# Shaping a minibinder for a PEP-CTERM domain protein

Our target is a PEP-CTERM protein-sorting domain-containing protein from Terriglobales.

Target sequence: MASFASTSALADTFTFDFSGAFFSGSGHFAADQIGTSDQYNVTSVYDGFVTSALGTSNIVGLLGVNTFQGNDNILIYPGTWGINGPKYFNHGGVSFLLDGGYQVNLNDTLLFENAVAGNGQGFNITELTFVDVDKQAASPVPEPSSLTLLGTGVLGLAGVIRRKFVA

Starting binder: SELTEEENLEIGGDFVFDVLSKKHGPPIIIPNITSDDVFDVHDKMVDEEIPAPIRAAALRVLGAIMLEKQKLNQ

Folding the sequences together gives this model.
């Protein structure tokens, strides 16, 4: 019997993008679904950036729960319908670190941005005018082991069942 | 026609003061603005249909207060 070296439960991946009066950005979340609910625990933020009038800053990584502006790092997908379209976060939202020593909280209504050391030019609060989150396939390329397991299991099991149990 | 940045800040700041004074009671010492306070002010601005430039100015006032508190606590 072939042994599969599989990674334990792959996180779901999502793309996100947002705009506000002074900030815009995009990136990716890796997140674990909470049971069978529409809620996900975000476990990383990657391949992303935030743009302002001062330029573009890369997203360095996720900030832990309750590190900046009460973040709970909960993603809601496919989102709850609100007055301004689907909401993918609650008031706690997701917080992440930018290169250059800045931190961001992205939530259902506002974006907060501030220097980690508290020595920045200002503590910025802006309204979000656009937020979108799209769930990606768990794997961009089908795993051979998944296809092999499905194919081997279906064909092999069907044959055994026919010989042993079906008249 | 359109208000200046200074006028937007004056109107937005007055709105922030009014909301927070009603929440916390007079005389106001606002030493601990929380995320809930920010969302409360914003919710009321949306509910009262405050124009976007004034809402942005009010949020800048809130940010300035939070920054000042951060500096005092360091």
């Amino acid at each position: 019997m072939a042994s599969f070296a599989s990674t334990s439960a792959l996180a779901d991946t999502f793309t996100f993008d947002f705009s506000g009066a002074f900030f815009s950005g995009s990136g990716h979340f890796a997140a674990d679904q909470i049971g069978t609910s529409d809620q996900y625990n975000v476990t990383s933020v990657y391949d992303g950036f935030v743009t302002s009038a001062l330029g573009t800053s890369n997203i360095v990584g996720l900030l832990g729960v309750n590190t900046f502006q009460g973040n709970d790092n909960i993603l809601i997908y496919p989102g709850t319908w609100g007055i301004n379209g689907p909401k993918y976060f609650n008031h706690g939202g997701v917080s992440f670190l930018l290169d250059g020593g800045y931190q961001v909280n992205l939530n259902d209504t506002l974006l907060f941005e501030n220097a980690v050391a508290g020595n920045g030019q200002g503590f910025n609060i802006t309204e979000l005018t656009f937020v979108d989150v799209d769930k990606q396939a768990a794997s961009p390329v089908p795993e051979p082991s998944s296809l092999t397991l499905l194919g081997t299991g279906v064909l092999g099991l069907a044959g055994v069942i026919r010989r042993k149990f079906v008249a | 026609s359109e208000l200046t940045e200074e006028e937007n800040l004056e109107i937005g700041g007055d709105f922030v003061f009014d909301v927070l004074s009603k929440k916390h009671g007079p005389p106001i010492i606002i030493p601990n603005i929380t995320s809930d306070d920010v969302f409360d002010v914003h919710d009321k601005m949306v509910d009262e249909e405050i124009p976007a430039p004034i809402r942005a100015a009010a949020l800048r006032v809130l940010g300035a207060i939070m920054l000042e508190k951060q500096k005092l606590n360091q």

Every structure here, and every verdict on whether a swap helps, hurts or leaves binding alone, is computed rather than measured.

## 1. Valine 38 to tyrosine

If the binder takes on valine 38 to tyrosine, its predicted engagement with the target is severely impaired. Val38, on helix 2, rests against the target's Phe112 and Ile125. With tyrosine there, the complex cannot be modelled reliably. Perhaps a spot that suits a compact hydrophobic group has no room for a ring.

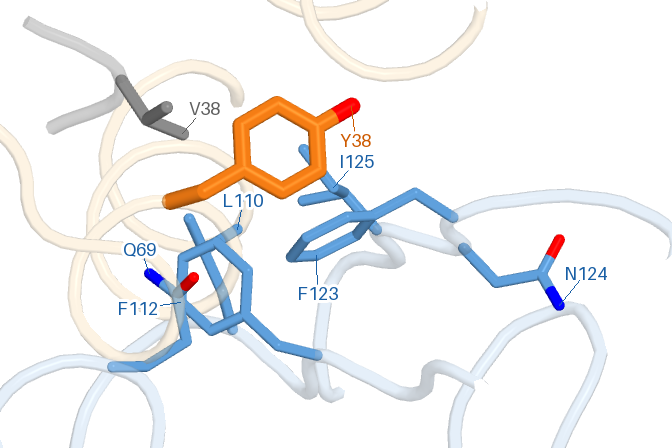
Valine 38 to tyrosine on the earlier pose, near target Leu110, Phe112 and Ile125, with the old side chain gray, the new one orange and the target blue. These views use one predicted model apiece and draw its polar contacts as dashes; only those that persist from model to model count as bonds in the text.

## 2. Leucine 59 to tyrosine

Give the binder leucine 59 to tyrosine, and we expect it to bind much worse. Leu59, on helix 3, lies against the target's Ile125 and Thr126. Tyrosine keeps Ile125 and trades Thr126 for Glu127, even making a hydrogen bond to it. But the binder's Phe39 loses target Phe112, and its Arg55 no longer nestles against Glu127. The ring seems to disturb more than that bond repays.

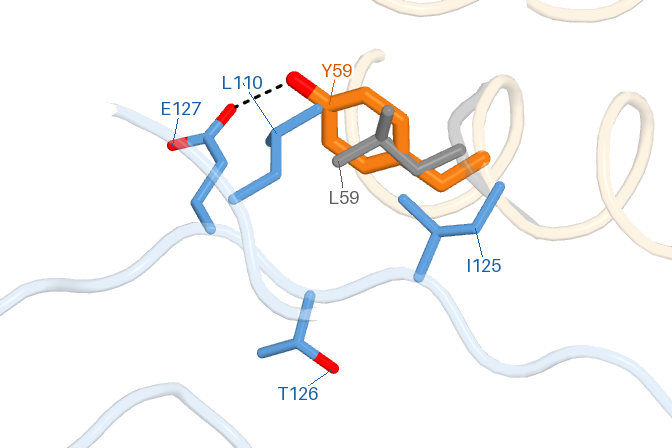
Leucine 59 to tyrosine, with target Leu110, Ile125, Thr126 and Glu127.

## 3. Leucine 62 to methionine

Against the current lead, the leucine 62 to methionine variant roughly ties on predicted affinity. Both side chains only graze the target's Ile125 from helix 3, so this position probably contributes little. We keep leucine.

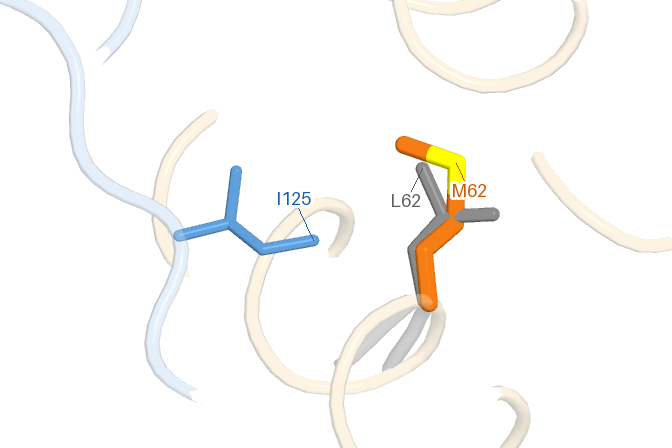
Leucine 62 to methionine, beside target Ile125.

## 4. Arginine 55 to histidine

The computed effect of arginine 55 to histidine on binding is strongly detrimental. Arg55, on helix 3, lies along the target's Glu127 and forms a salt bridge with it. Histidine, shorter and mostly uncharged, hardly reaches that glutamate. The binder's Leu59 picks up contact with Glu127, but that appears a poor substitute for the charge pair.

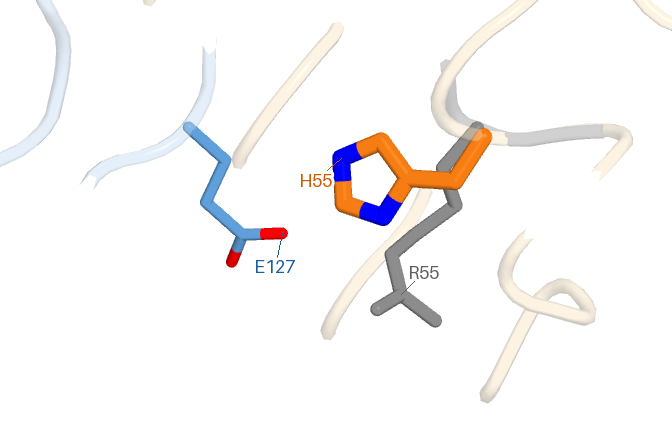
Arginine 55 to histidine near target Glu127, with the old binder laid onto the new pose.

## 5. Swaps at 38, 55, 59 and 66

If the binder takes on valine 38 to alanine, arginine 55 to lysine, leucine 59 to glutamine and methionine 66 to isoleucine, its modelled engagement falls sharply. No trustworthy pose emerges. We have trimmed one hydrophobic partner of the target's Ile125 and made another polar, while altering the residues that meet its Glu127 and Phe123. Any of these could be responsible.

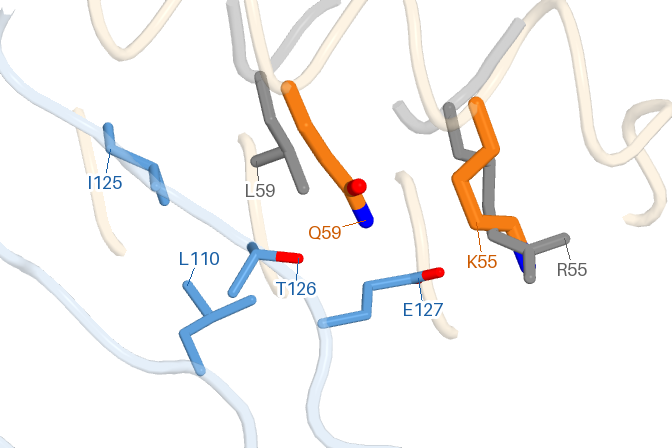
Leucine 59 to glutamine and arginine 55 to lysine on the earlier pose, with target Ile125, Thr126 and Glu127.

## 6. Leucine 59 to valine

Given leucine 59 to valine, the binder is predicted to bind far worse. Leucine's fit against the target's Ile125 and Thr126 gives way to an uncertain placement. Valine is still hydrophobic, but it is shorter and less comfortable in a helix. Since the larger tyrosine also fares badly, I suspect this site needs leucine's particular size and shape.

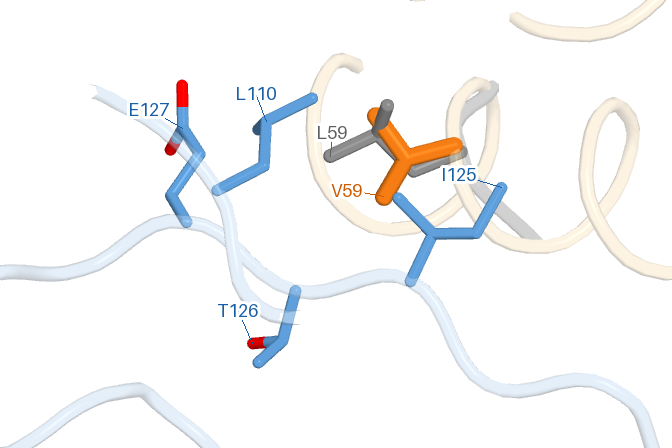
Leucine 59 to valine on the earlier pose, with target Leu110, Ile125, Thr126 and Glu127.

## 7. Methionine 66 to tyrosine

Against the current lead, the methionine 66 to tyrosine variant wins on predicted affinity. From helix 3, both residues lean on Phe123 in a target loop, and one ring may pair well with another. The contacts don't really explain the gain, though: the binder's Phe39 loses target Thr109, and its Leu59 loses Thr126. We carry Tyr66 forward.

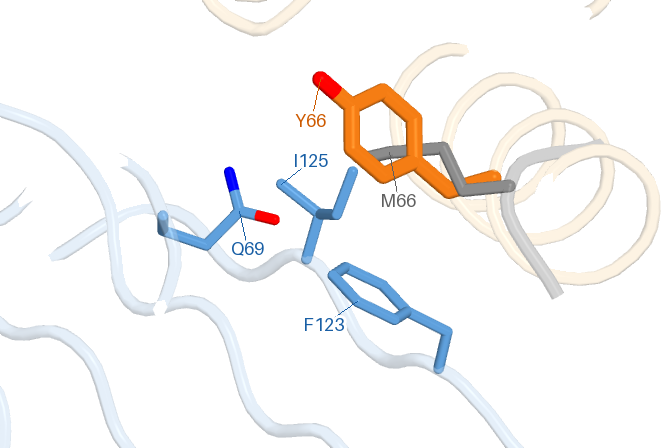
Methionine 66 to tyrosine, with target Gln69, Phe123 and Ile125.

## 8. Glutamine 70 to threonine

The modelled effect of glutamine 70 to threonine on binding is highly unfavorable. In the current lead, Gln70 extends from helix 3 to hydrogen-bond with the target's Asn114 and touch its Phe123. Threonine makes no lasting contact. Being polar is apparently not enough, and this short, branched side chain may simply be unable to reach.

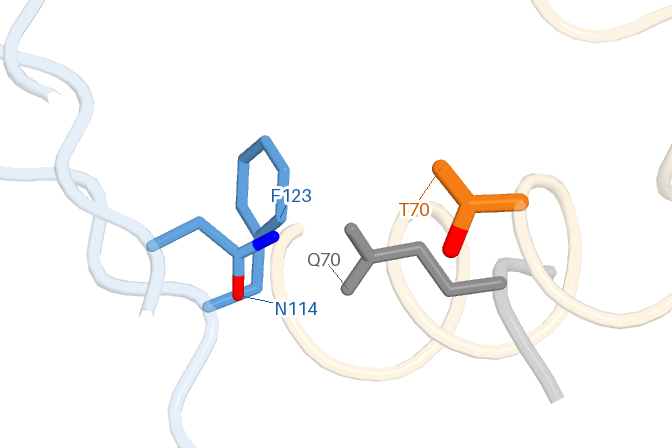
Glutamine 70 to threonine, with target Asn114 and Phe123.

## 9. Leucine 67 to phenylalanine

With leucine 67 to phenylalanine, we expect the binder's engagement to be badly impaired. Leu67, on helix 3, sits against Gly122 in a target loop, and the variant yields no dependable model. Glycine has no side chain, so the binder is meeting backbone here, where a rigid ring may be hard to accommodate.

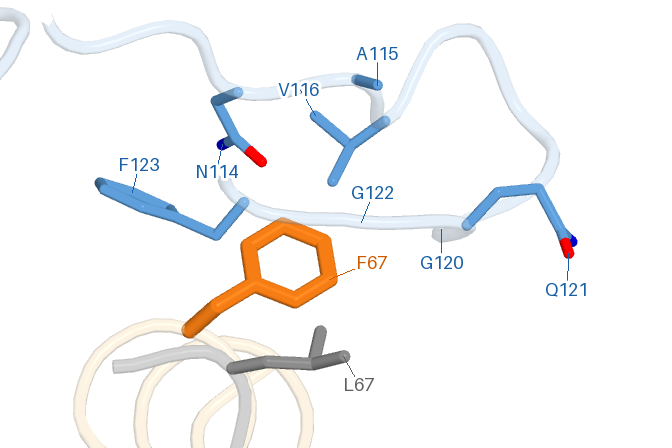
Leucine 67 to phenylalanine on the earlier pose, near target Gly120, Gly122 and Phe123.

## 10. Swaps at 38, 55, 59 and 70

Now give the binder valine 38 to serine, arginine 55 to lysine, leucine 59 to valine and glutamine 70 to arginine, and it is expected to bind much more weakly. Its placement becomes unclear. The original residues supplied hydrophobic contact around the target's Ile125, the salt bridge to Glu127 and the hydrogen bond to Asn114. Valine at 59 is already damaging alone, so we learn little about the other swaps.

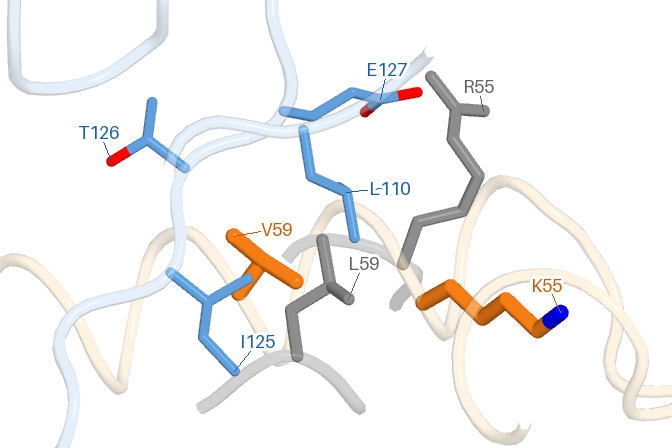
Leucine 59 to valine and arginine 55 to lysine, with target Leu110, Ile125, Thr126 and Glu127.

## 11. Swaps at 27, 35, 49 and 66

Against the current lead, the variant with proline 27 to glutamate, serine 35 to lysine, glutamate 49 to glycine and tyrosine 66 to methionine comes out ahead on predicted affinity. Look at position 35, on helix 2. Serine made a hydrogen bond to the target's Gln69. Lysine hydrogen-bonds to the target backbone at Gln69, His91 and Gly92, bonds to Asn105 too, and lies against Gln69 and Phe112. That suits a long hydrocarbon stem tipped with a charged hydrogen-bond donor.

Positions 27 and 49 are in binder loops with no sustained target contact before or after, and Met66 meets target Phe123 as tyrosine did. The pose shifts: the binder's Phe39 regains Thr109 but loses Phe112, and its Leu59 regains Thr126. Lysine is the tempting explanation, but we cannot separate its effect from the others. All four swaps go forward.

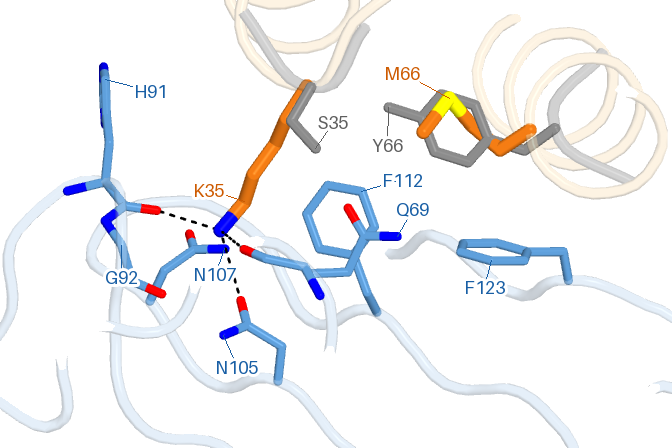
Serine 35 to lysine and tyrosine 66 to methionine, with target Gln69, His91, Gly92, Asn105, Phe112 and Phe123.

## 12. Swaps at 42, 55, 67 and 70

The combined effect of histidine 42 to alanine, arginine 55 to threonine, leucine 67 to isoleucine and glutamine 70 to tryptophan is a steep drop in predicted binding. No convincing complex appears. His42, on helix 2, touched the target's Thr109 and Leu110 and hydrogen-bonded to Glu127, so that glutamate loses both its histidine and its arginine partner. We also reshape the side chains facing target Gly120, Gly122 and Asn114, so the blame cannot be assigned.

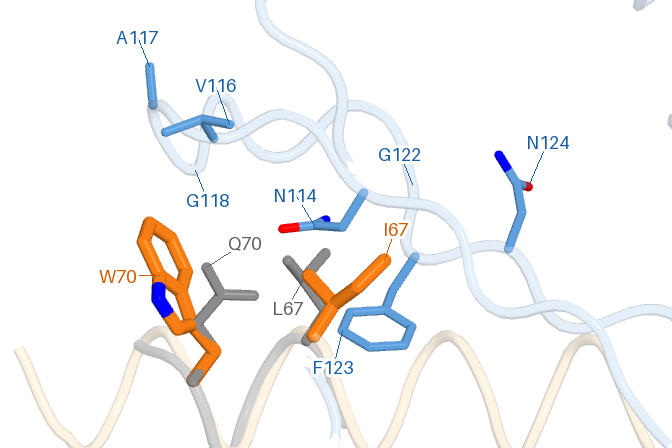
Glutamine 70 to tryptophan and leucine 67 to isoleucine on the earlier pose, near target Asn114, Gly122 and Phe123.

## 13. Glutamine 70 to asparagine

If the binder takes on glutamine 70 to asparagine, its predicted engagement is largely preserved. The pose moves, and the hydrogen bond to the target's Asn114 gives way to light contact with Asn114 and Phe123. So that bond looks dispensable in this design. Keeping an amide may help, but threonine was tried in an earlier lead, and the contacts don't settle why the two differ. Gln70 stays.

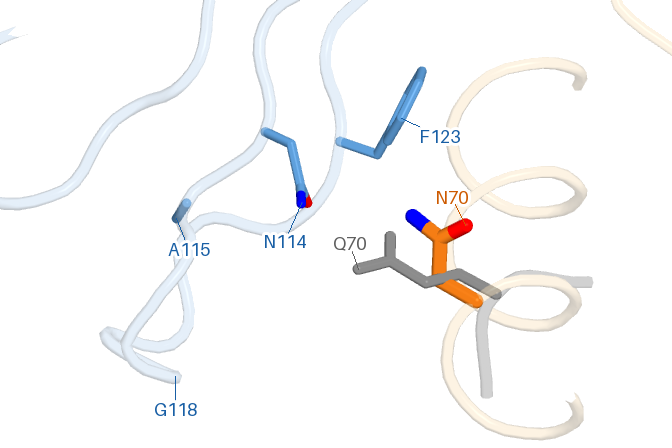
Glutamine 70 to asparagine, with target Asn114 and Phe123.

## 14. Swaps at 35, 39, 47 and 65

Given lysine 35 to serine, phenylalanine 39 to asparagine, aspartate 47 to glutamate and isoleucine 65 to leucine, the binder is predicted to bind far less well. We get no reliable pose. The swaps remove lysine's hydrogen-bonding tip and the helix 2 ring that covered the target's His91, Asn107, Thr109 and Leu110. The binder's Asp47 and Ile65 had no regular target contact, so I suspect the first two swaps, though neither is isolated.

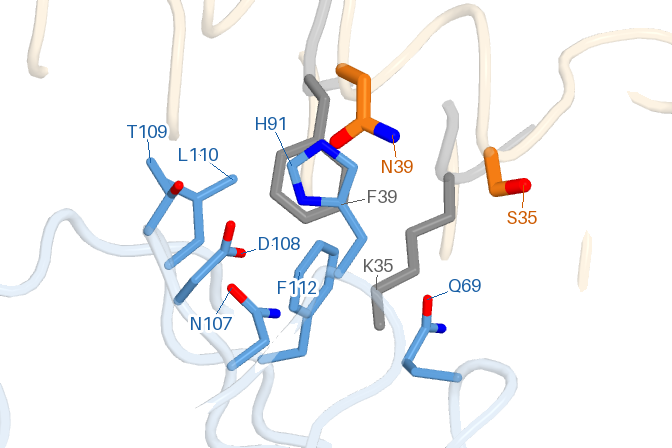
Lysine 35 to serine and phenylalanine 39 to asparagine on the earlier pose, near target Gln69, His91, Asn107 and Leu110.

## 15. Arginine 55 to tyrosine

Against the current lead, the arginine 55 to tyrosine variant loses heavily on computed affinity. The salt bridge to the target's Glu127 disappears, and tyrosine merely brushes Leu110. As the pose shifts, the binder's His42 also loses its hydrogen bond and packing with Glu127. Arginine may therefore help hold its neighbor in position.

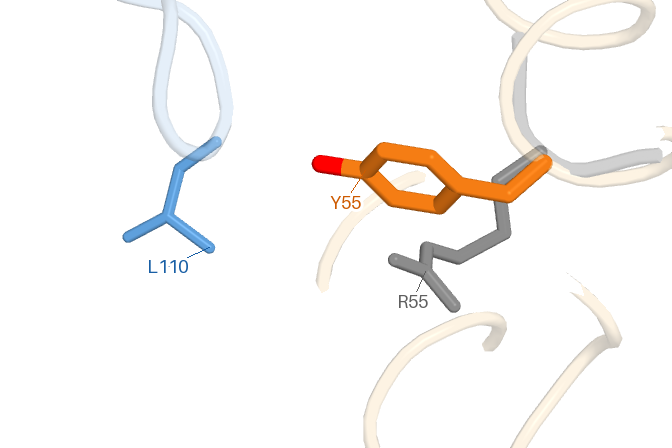
Arginine 55 to tyrosine near target Leu110, with the old binder laid onto the new pose.

## 16. Arginine 55 to aspartate

The predicted effect of arginine 55 to aspartate on binding is severely detrimental. Where a positive charge paired with the target's Glu127, we now offer a short, negative side chain, and the binder finds no clear placement. Repulsion may contribute, but histidine and tyrosine suggest that losing the salt bridge is costly enough.

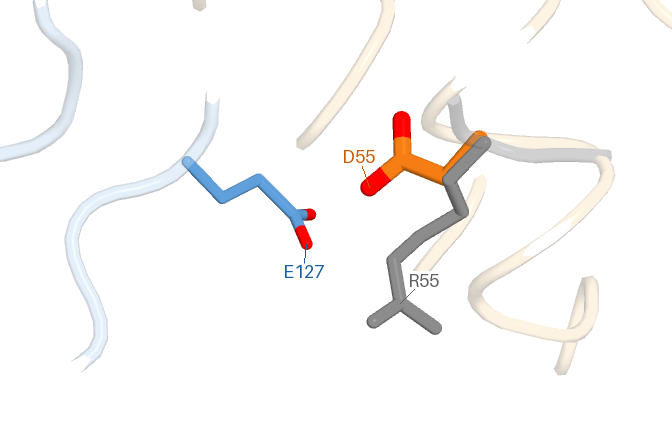
Arginine 55 to aspartate on the earlier pose, near target Glu127.

## 17. Phenylalanine 39 to leucine

If the binder takes on phenylalanine 39 to leucine, its modelled engagement is impaired. The pose shifts, and leucine keeps the target's His91 and Leu110 but gives up Asn107 and Thr109. A smaller hydrophobic group seems to do only part of the broad ring's job, so Phe39 stays.

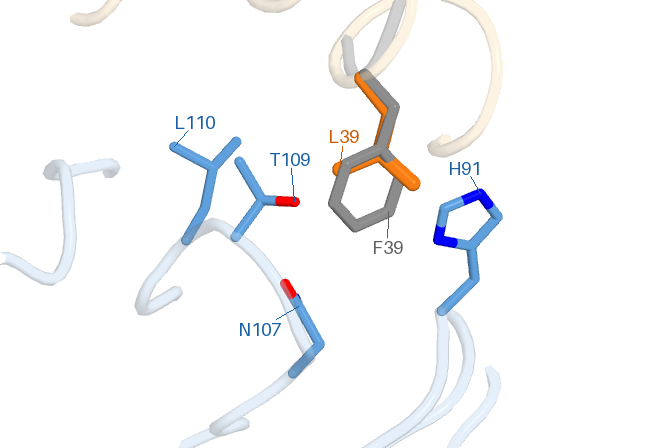
Phenylalanine 39 to leucine near target His91, Asn107, Thr109 and Leu110, with the old binder laid onto the new pose.

## What this target wants

Our best design is variant 11, which differs from the start by Glu27, Lys35 and Gly49. Its interface is modelled with confidence, and it is predicted to bind far better than the starting binder.

Final binder: SELTEEENLEIGGDFVFDVLSKKHGPEIIIPNITKDDVFDVHDKMVDEGIPAPIRAAALRVLGAIMLEKQKLNQ

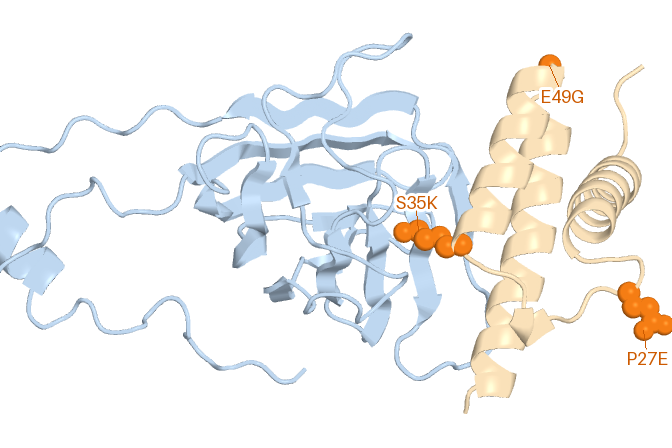
The whole final complex, with the target pale blue, the binder pale orange and the side chains that differ from the start as orange spheres.

The predictions favor an interface carried by the binder's helices 2 and 3. At its hydrophobic center, they favor compact Val38 against the target's Phe112 and Ile125, Leu59 against Ile125 and Thr126, and the broad Phe39 ring across His91, Asn107, Thr109 and Leu110.

For polar contacts, they favor the long, positive Arg55 at the target's Glu127, with His42 alongside. Lys35, reaching the target's backbone and Asn105, also looks valuable, although neither it nor His42 is tested alone.

Along the rest of helix 3, they favor Leu67 against the target's glycine-rich loop and an amide, glutamine or asparagine, at 70. Position 62 accepts leucine or methionine. Position 66 takes methionine or tyrosine against target Phe123, with tyrosine ahead in the only direct comparison.

What they steer us away from is an aromatic ring at binder positions 38, 59 or 67, a smaller side chain at 39 or 59, threonine at 70, and any swap at 55 that gives up the salt bridge.